# Side-chain chemistry at a helical face of Cmr5

How can a small protein fit a surface where greasy, polar and charged side chains lie close together? It has to cover nonpolar atoms while compensating any polar groups it takes away from water. Here a 67-residue minibinder meets that problem on a mostly helical face of Cmr5, a CRISPR type III-B/RAMP module-associated protein from Acidithiobacillaceae.

Target sequence: MKLRQSDIAAQAIKCVERAQRDRQIFAEYGTRANSFPSMIVQVGIAQALGFLRAKSGHGNTLERAYDQYYHDLLELARIAIPEAPSNAEGFYNSVLQAELGEYRRLSQIILDASVWLKRICQGADHKGVEK

Starting binder: MILEFYGRDGKEYDMPLDDFIDMIEYNIKSGMSEERLIDIVENVAKDNPDNREIAEKIIEKIREVFS

Predicted starting complex, target first:
């Protein structure tokens, strides 16, 4: 039996709380979370994930924010795909190898996960707004 | 600038222009065809005239790269 939407939401909250530990990281992470559903819709999940993967790194703040978002997104998606590889490279390669039906399934699951991160990040930003 | 557009699912989406450009550049480097790239940019503009001017500039740049 696959996990429910409440489990995905709970994990998204944990991911965002983790990102919030560093305000510079979170500013960039939040921008990634806001725009990534749009990227999936425009180019498809393989190209969108490839973009995240290419931008990820351990150097400057932006690279680290991309890296953290990328890994958090895949962690959320794995809740709905228990058979997915546990490491990011394995997961990405499985998306590249997917036949059409599986690709569409993965696309919907990953898109939904990205929308959860967007929602949670937007909620966190509202809490930060003051006069 | 924030690009606002409708996806194929009929829902509203947005993304910063700089992120969109970065995404286009990535897909050029990764071997996406000129035809597919132009289609992606046209989708952003077809139902939102506010995006038309910038979309045409991006398409012009794409065509220059493939020329």
């Amino acid at each position: 039996m696959k996990l429910r939407q409440s489990d995905i939401a709970a994990q998204a909250i944990k991911c965002v709380e983790r990102a919030q530990r560093d305000r510079q990281i979170f500013a960039e992470y939040g921008t990634r979370a806001n725009s990534f559903p749009s990227m999936i819709v425009q180019v498809g999940i393989a190209q969108a994930l490839g973009f995240l993967r290419a931008k990820s790194g351990h150097g400057n703040t932006l690279e680290r924010a991309y890296d953290q978002y990328y890994h958090d997104l895949l962690e959320l998606a794995r809740i709905a795909i228990p058979e997915a590889p546990s490491n990011a490279e394995g997961f990405y390669n499985s998306v590249l190898q997917a036949e059409l039906g599986e690709y569409r399934r993965l696309s919907q699951i990953i898109l939904d996960a990205s929308v959860w991160l967007k929602r949670i990040c937007q909620g966190a930003d509202h809490k930060g707004v003051e006069k | 600038m924030i690009l606002e557009f409708y996806g194929r699912d009929g829902k509203e989406y947005d993304m910063p222009l700089d992120d969109f450009i970065d995404m286009i550049e990535y897909n050029i480097k990764s071997g996406m065809s000129e035809e597919r790239l132009i289609d992606i940019v046209e989708n952003v503009a077809k139902d939102n005239p506010d995006n038309r001017e910038i979309a045409e500039k991006i398409i012009e740049k794409i065509r220059e790269v493939f020329s």

All structures and binding outcomes here are computer predictions, not measurements. Each mutant is made from, and compared with, the template, meaning the best design so far.

## The first and second helices

What does D22E, a longer acid in the binder's first helix, do?

Prediction: The complex is about as stable as before. Like Asp22, Glu22 rests against target Phe51 and forms a salt bridge with target Lys55, so the extra methylene appears to add nothing. The template keeps Asp22.

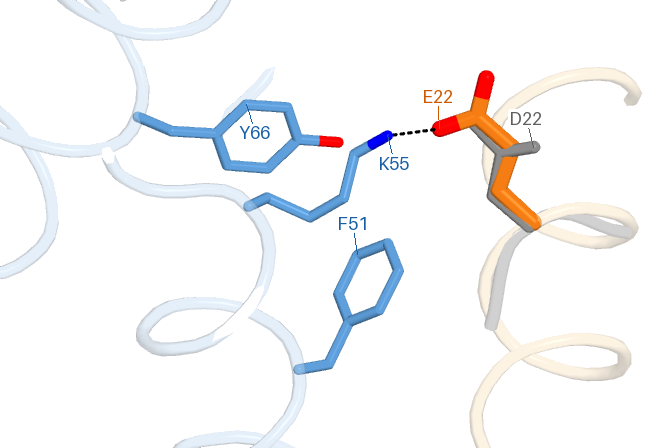
D22E beside target Phe51, Lys55 and Tyr66, with the old side chain gray, the new one orange and target residues blue. Dashes in these pictures mark polar contacts in a single prediction; the discussion ignores those that don't recur across predictions.

What if D22S removes the charge at the same position?

Prediction: Stability is again essentially unchanged, and Asp22 stays. Ser22 still touches target Phe51 but has no salt bridge to Lys55, which suggests that this ion pair contributes little overall.

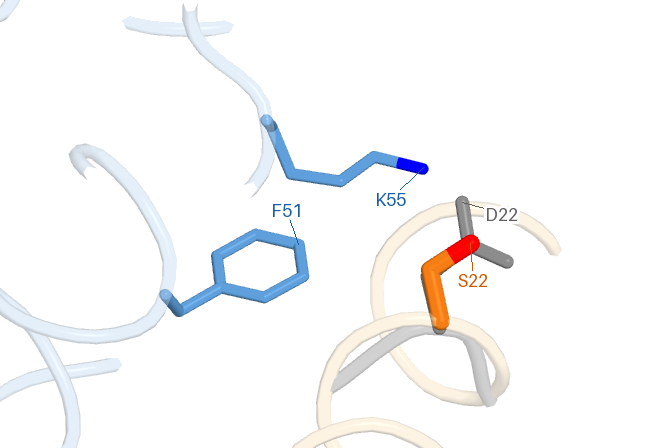
D22S with target Phe51 and Lys55.

How does the complex respond to I40H in the second helix?

Prediction: It is strongly destabilized. Binder Ile40 only grazes target Gln42 and Val43, whereas His40 lies against Val43 and makes backbone-mediated hydrogen bonds with Gln42. These added contacts do not explain the loss; isoleucine may be needed for the binder's own hydrophobic packing.

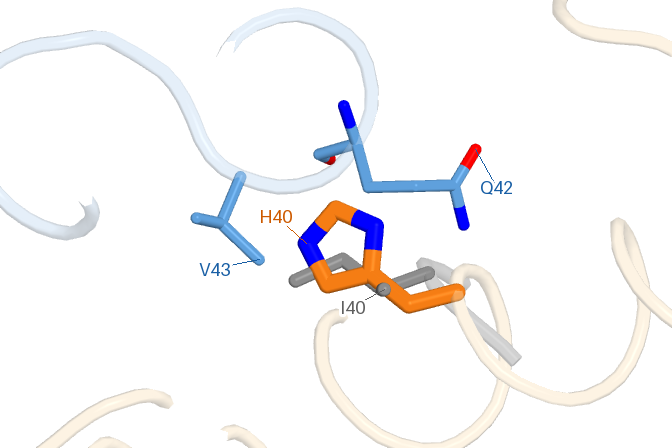
I40H near target Gln42 and Val43.

## The second strand and third helix

What follows from M15I, which puts a branched side chain in the second strand?

Prediction: This replacement stabilizes the complex and enters the template. Binder Met15 contacts target Ser35, Ser38 and Met39, while Ile15 keeps only Ser35 and Met39. Isoleucine is less flexible and favors strands, so it may hold this segment in a suitable shape despite touching less of the target.

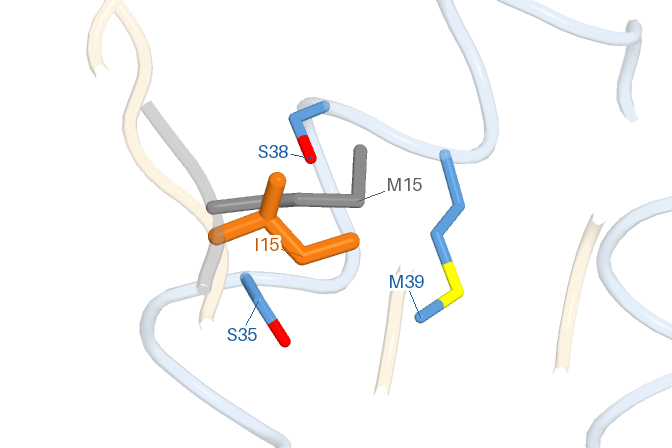
M15I with target Ser35, Ser38 and Met39.

Does K57E, a charge reversal in the third helix, matter?

Prediction: It destabilizes the complex, so Lys57 is retained. Neither lysine nor glutamate makes lasting contact with the target here. The cause may lie in the binder's internal electrostatics or overall charge.

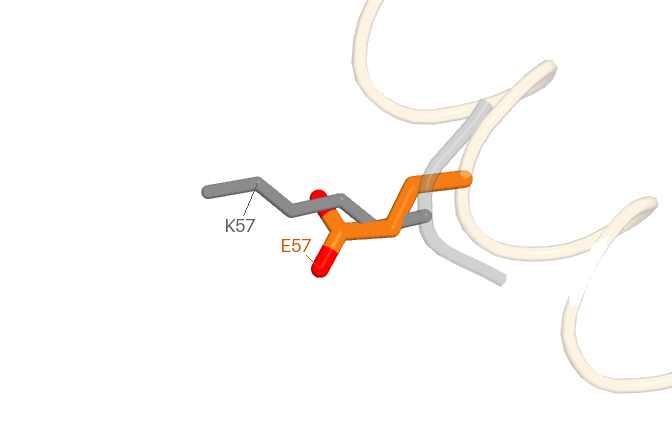
K57E, with no target residue close enough to be drawn.

## The first helix, first strand and a loop

What happens when D19N turns an acid of the first helix into an amide?

Prediction: The mutant forms a less stable complex. Binder Asp19 has a salt bridge with target Arg32, which Asn19 trades for hydrogen bonds to Arg32 and Ser35. Binder Asp14 also gains a backbone hydrogen bond to target Ser38. These neutral bonds apparently cannot make up for the missing charge.

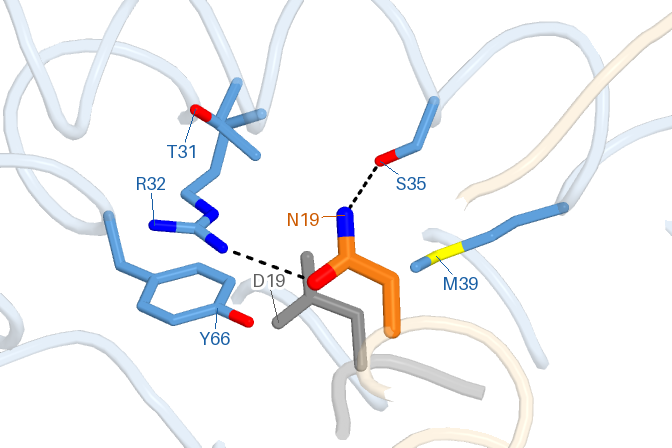
D19N among target Arg32, Ser35, Met39 and Tyr66.

How does F5I, an aromatic-to-aliphatic replacement in the first strand, fare?

Prediction: It greatly destabilizes the complex. Binder Phe5 spans target Ser38 and Gln42, but Ile5 reaches only Gln42. Hydrogen bonds to Gln42 from the binder's Ile40 backbone and Asn43 also disappear, so the ring may both cover the target and organize nearby parts of the binder.

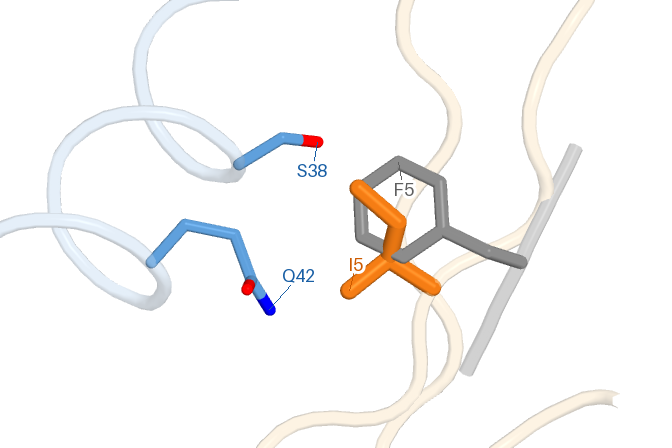
F5I with target Ser38 and Gln42.

What is the effect of D47Y in a binder loop?

Prediction: The complex is stabilized, and the template becomes M15I+D47Y. Neither Asp47 nor Tyr47 touches the target consistently, so the contacts offer no explanation. A change in loop conformation or net charge is possible.

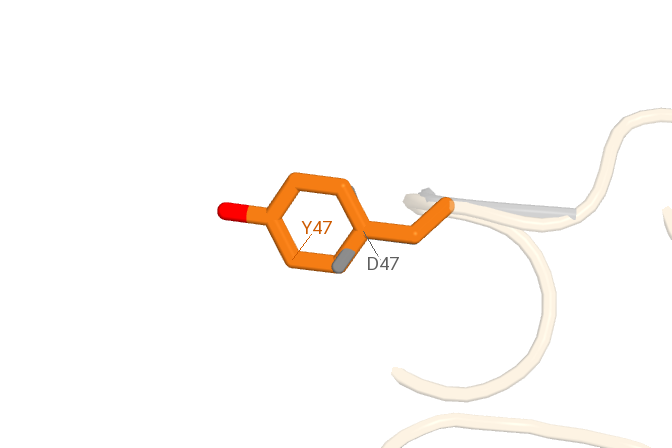
D47Y, with no target residue near enough to show.

What comes of lengthening the acid at position 19 with D19E?

Prediction: The replacement stabilizes the complex. Glu19 keeps the salt bridge that Asp19 makes with target Arg32, adds hydrogen bonds to Ser35 and Tyr66, and lies against Met39 and Phe51. One more methylene seems to let the acid reach further polar partners while covering nonpolar surface.

Elsewhere, binder Arg8 and Asn27 settle against target Gln42 and Gln47 respectively, while binder Tyr13 leaves target Val41. The template is now M15I+D19E+D47Y.

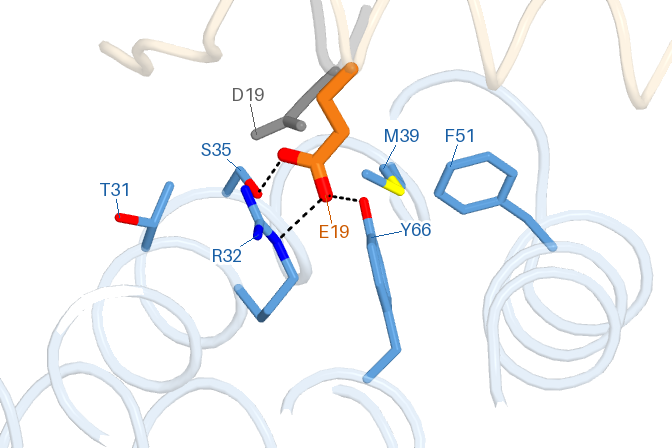
D19E among target Arg32, Ser35, Met39, Phe51 and Tyr66.

## Across target residues 32 to 42

What does F5A, which leaves only a methyl group on the first strand at this position, do?

Prediction: A large destabilization follows. Ala5 keeps neither of the ring's contacts with target Ser38 and Gln42. In the adjoining binder loop, Arg8 loses its packing and backbone hydrogen bond with target Gln42, and Asp9 parts from target Val41, although binder Tyr13 regains Val41. Together with F5I, this points to a need for a large, flat side chain.

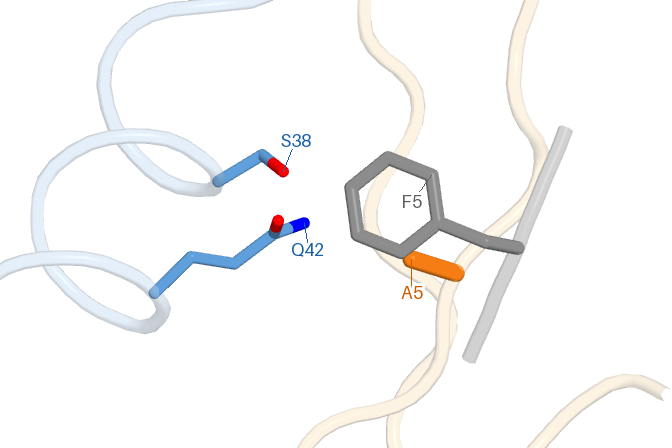
F5A with target Ser38 and Gln42.

How is an aromatic ring received in the second strand, in I15Y?

Prediction: It sharply destabilizes the complex. Binder Ile15 sits on target Ser35 and Met39, whereas Tyr15 shifts to Ser38, Met39 and Gln42. Binder Arg8 and Asp9 lose their hold on target Gln42 and Val41. The ring probably crowds a space that accepts methionine and suits compact isoleucine better.

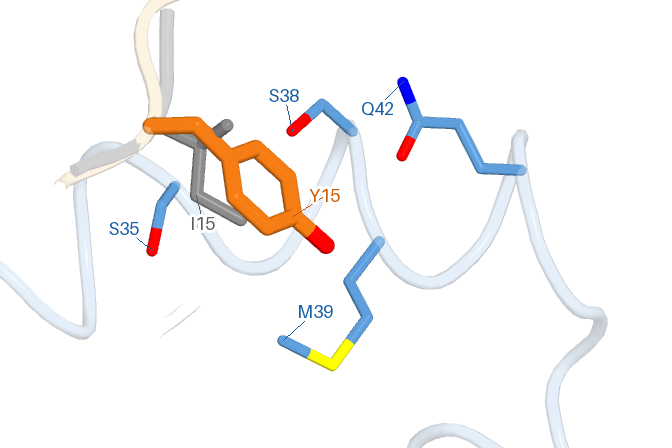
I15Y with target Ser35, Ser38, Met39 and Gln42.

What if E19R reverses the charge at position 19?

Prediction: The complex is severely destabilized. The mutant cannot be placed reliably on the target, so its contacts are unknown. Glu19 pairs with target Arg32, and a bulky cation in its place would plausibly be repelled.

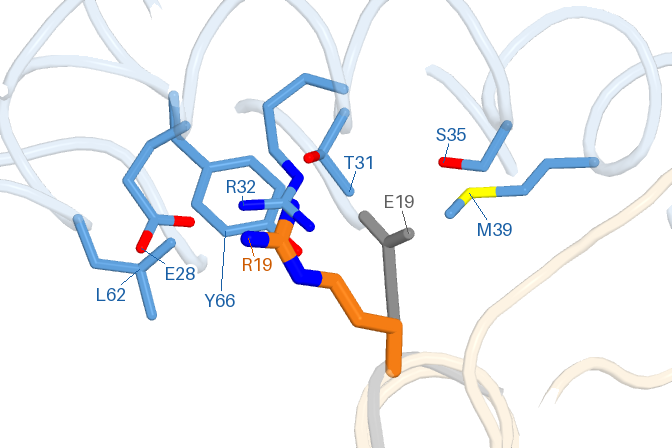
E19R laid onto the template's pose, near target Glu28, Arg32, Ser35 and Tyr66.

And what does proline do there, in E19P?

Prediction: This also destabilizes the complex greatly, and its bound arrangement is uncertain. Proline cannot reproduce the bonds from Glu19 to target Arg32, Ser35 and Tyr66, and its ring may also distort the binder's first helix. Glu19 remains in the template.

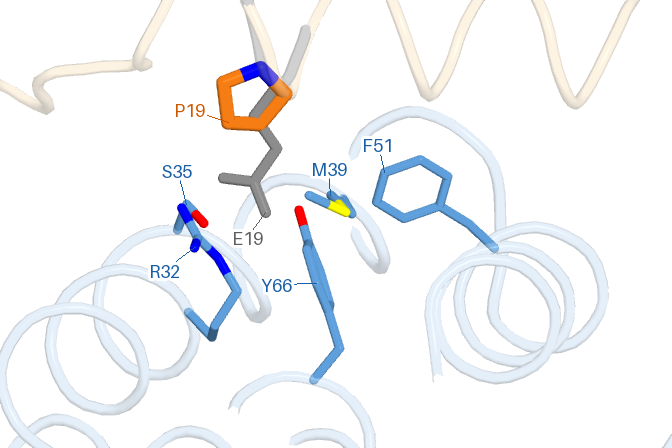
E19P superimposed on the template's pose, with target Arg32, Ser35, Met39, Phe51 and Tyr66.

## Along the two strands

What results from Y13H, a smaller ring in the second strand?

Prediction: The replacement destabilizes the complex. Binder Tyr13 covers target Pro37 and Ser38. His13 keeps Ser38, hydrogen-bonds to it and touches Val41, but gives up Pro37. Binder Ile15 gains target Ser38, while binder Arg8 detaches from target Gln42. Aromatic rings often stack well on proline, so losing that contact and the loop's grip may outweigh the gains.

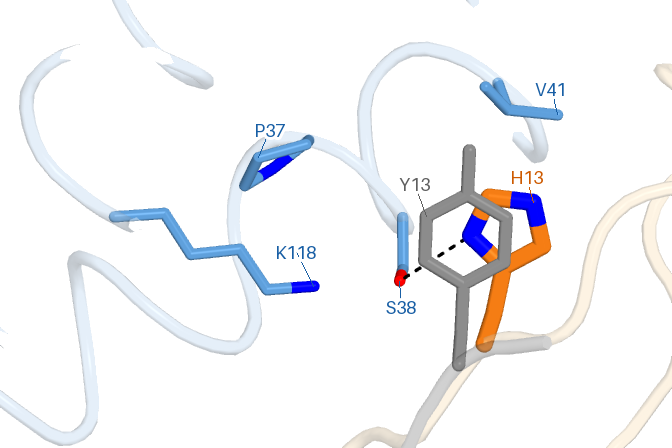
Y13H with target Pro37, Ser38, Val41 and Lys118.

How does P16Y, further along that strand, turn out?

Prediction: The complex becomes much less stable. Binder Pro16 rests on target Thr31, and Tyr16 adds contact with Asn34 and a backbone hydrogen bond to Ser35. Binder Asp14 gains a backbone hydrogen bond to target Ser38 and a salt bridge with target Lys118, and binder Tyr13 reaches target Val41.

However, binder Arg8 and Asp9 come away from target Gln42 and Val41. Proline's rigidity may set the strand in a position that lets this loop engage.

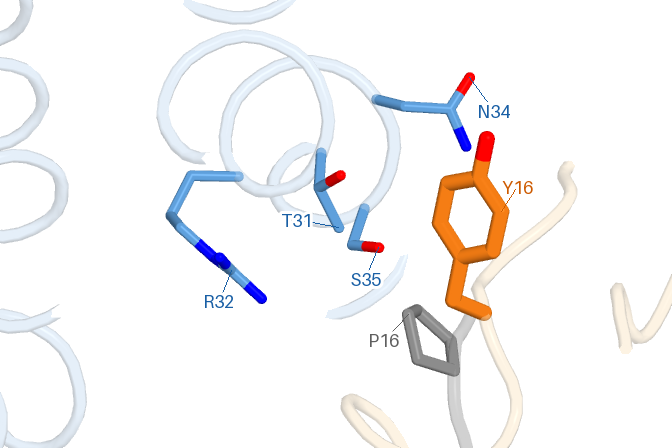
P16Y with target Thr31, Arg32, Asn34 and Ser35.

What happens when G7H adds a side chain to the first strand?

Prediction: It destabilizes the complex. Binder Gly7 just brushes target Val41 and Gln42. His7 presses against Val41 and binder Ile40 meets Gln42, but the Arg8 and Asp9 contacts are again lost. The loop may depend on glycine's small size or backbone freedom.

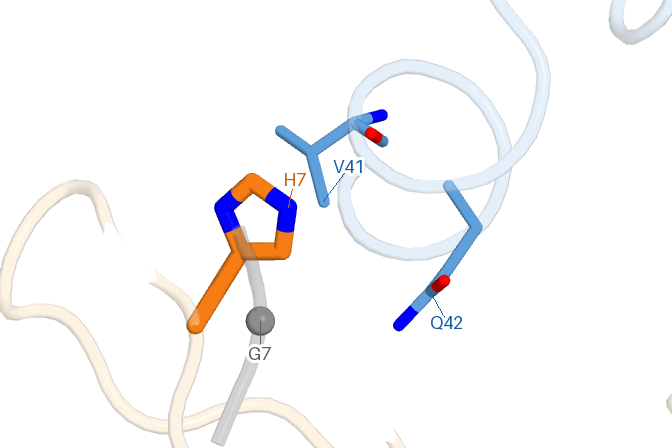
G7H with target Val41 and Gln42.

## The whole interface

The best design is M15I+D19E+D47Y, which is predicted to form a far more stable complex than the starting binder, with a confidently modelled interface.

Final binder: MILEFYGRDGKEYDIPLDEFIDMIEYNIKSGMSEERLIDIVENVAKYNPDNREIAEKIIEKIREVFS

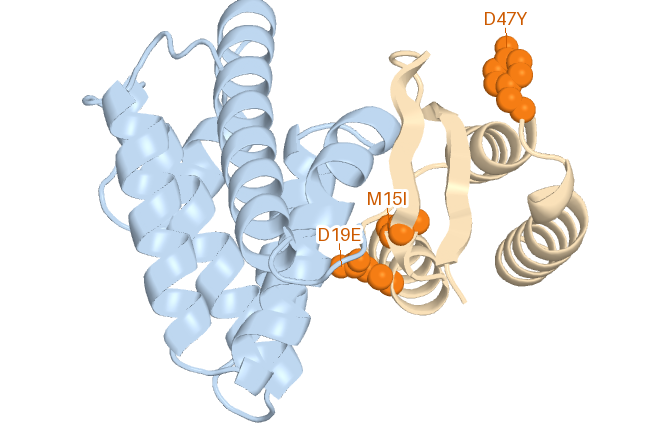
The final complex, with the target pale blue, the binder pale orange and the side chains of M15I+D19E+D47Y as orange spheres.

The predictions favor a long acid at binder position 19, where glutamate joins target Arg32, Ser35 and Tyr66 and covers Met39 and Phe51. On the binder's strands, they favor Phe5 over target Ser38 and Gln42, Tyr13 against target Pro37, and compact Ile15 against target Met39, supported by small Gly7 and rigid Pro16. Binder Ile40, Tyr47 and Lys57 are also preferred, for reasons the contacts leave open, while position 22 accepts either acid or serine.

The changes to avoid are removing or reversing the charge at position 19, shrinking the rings at 5 and 13, and adding bulk at 7, 15 or 16. New contacts alone do not ensure better predicted binding, particularly when they come with the binder's Arg8–Asp9 loop pulling away from target Gln42 and Val41.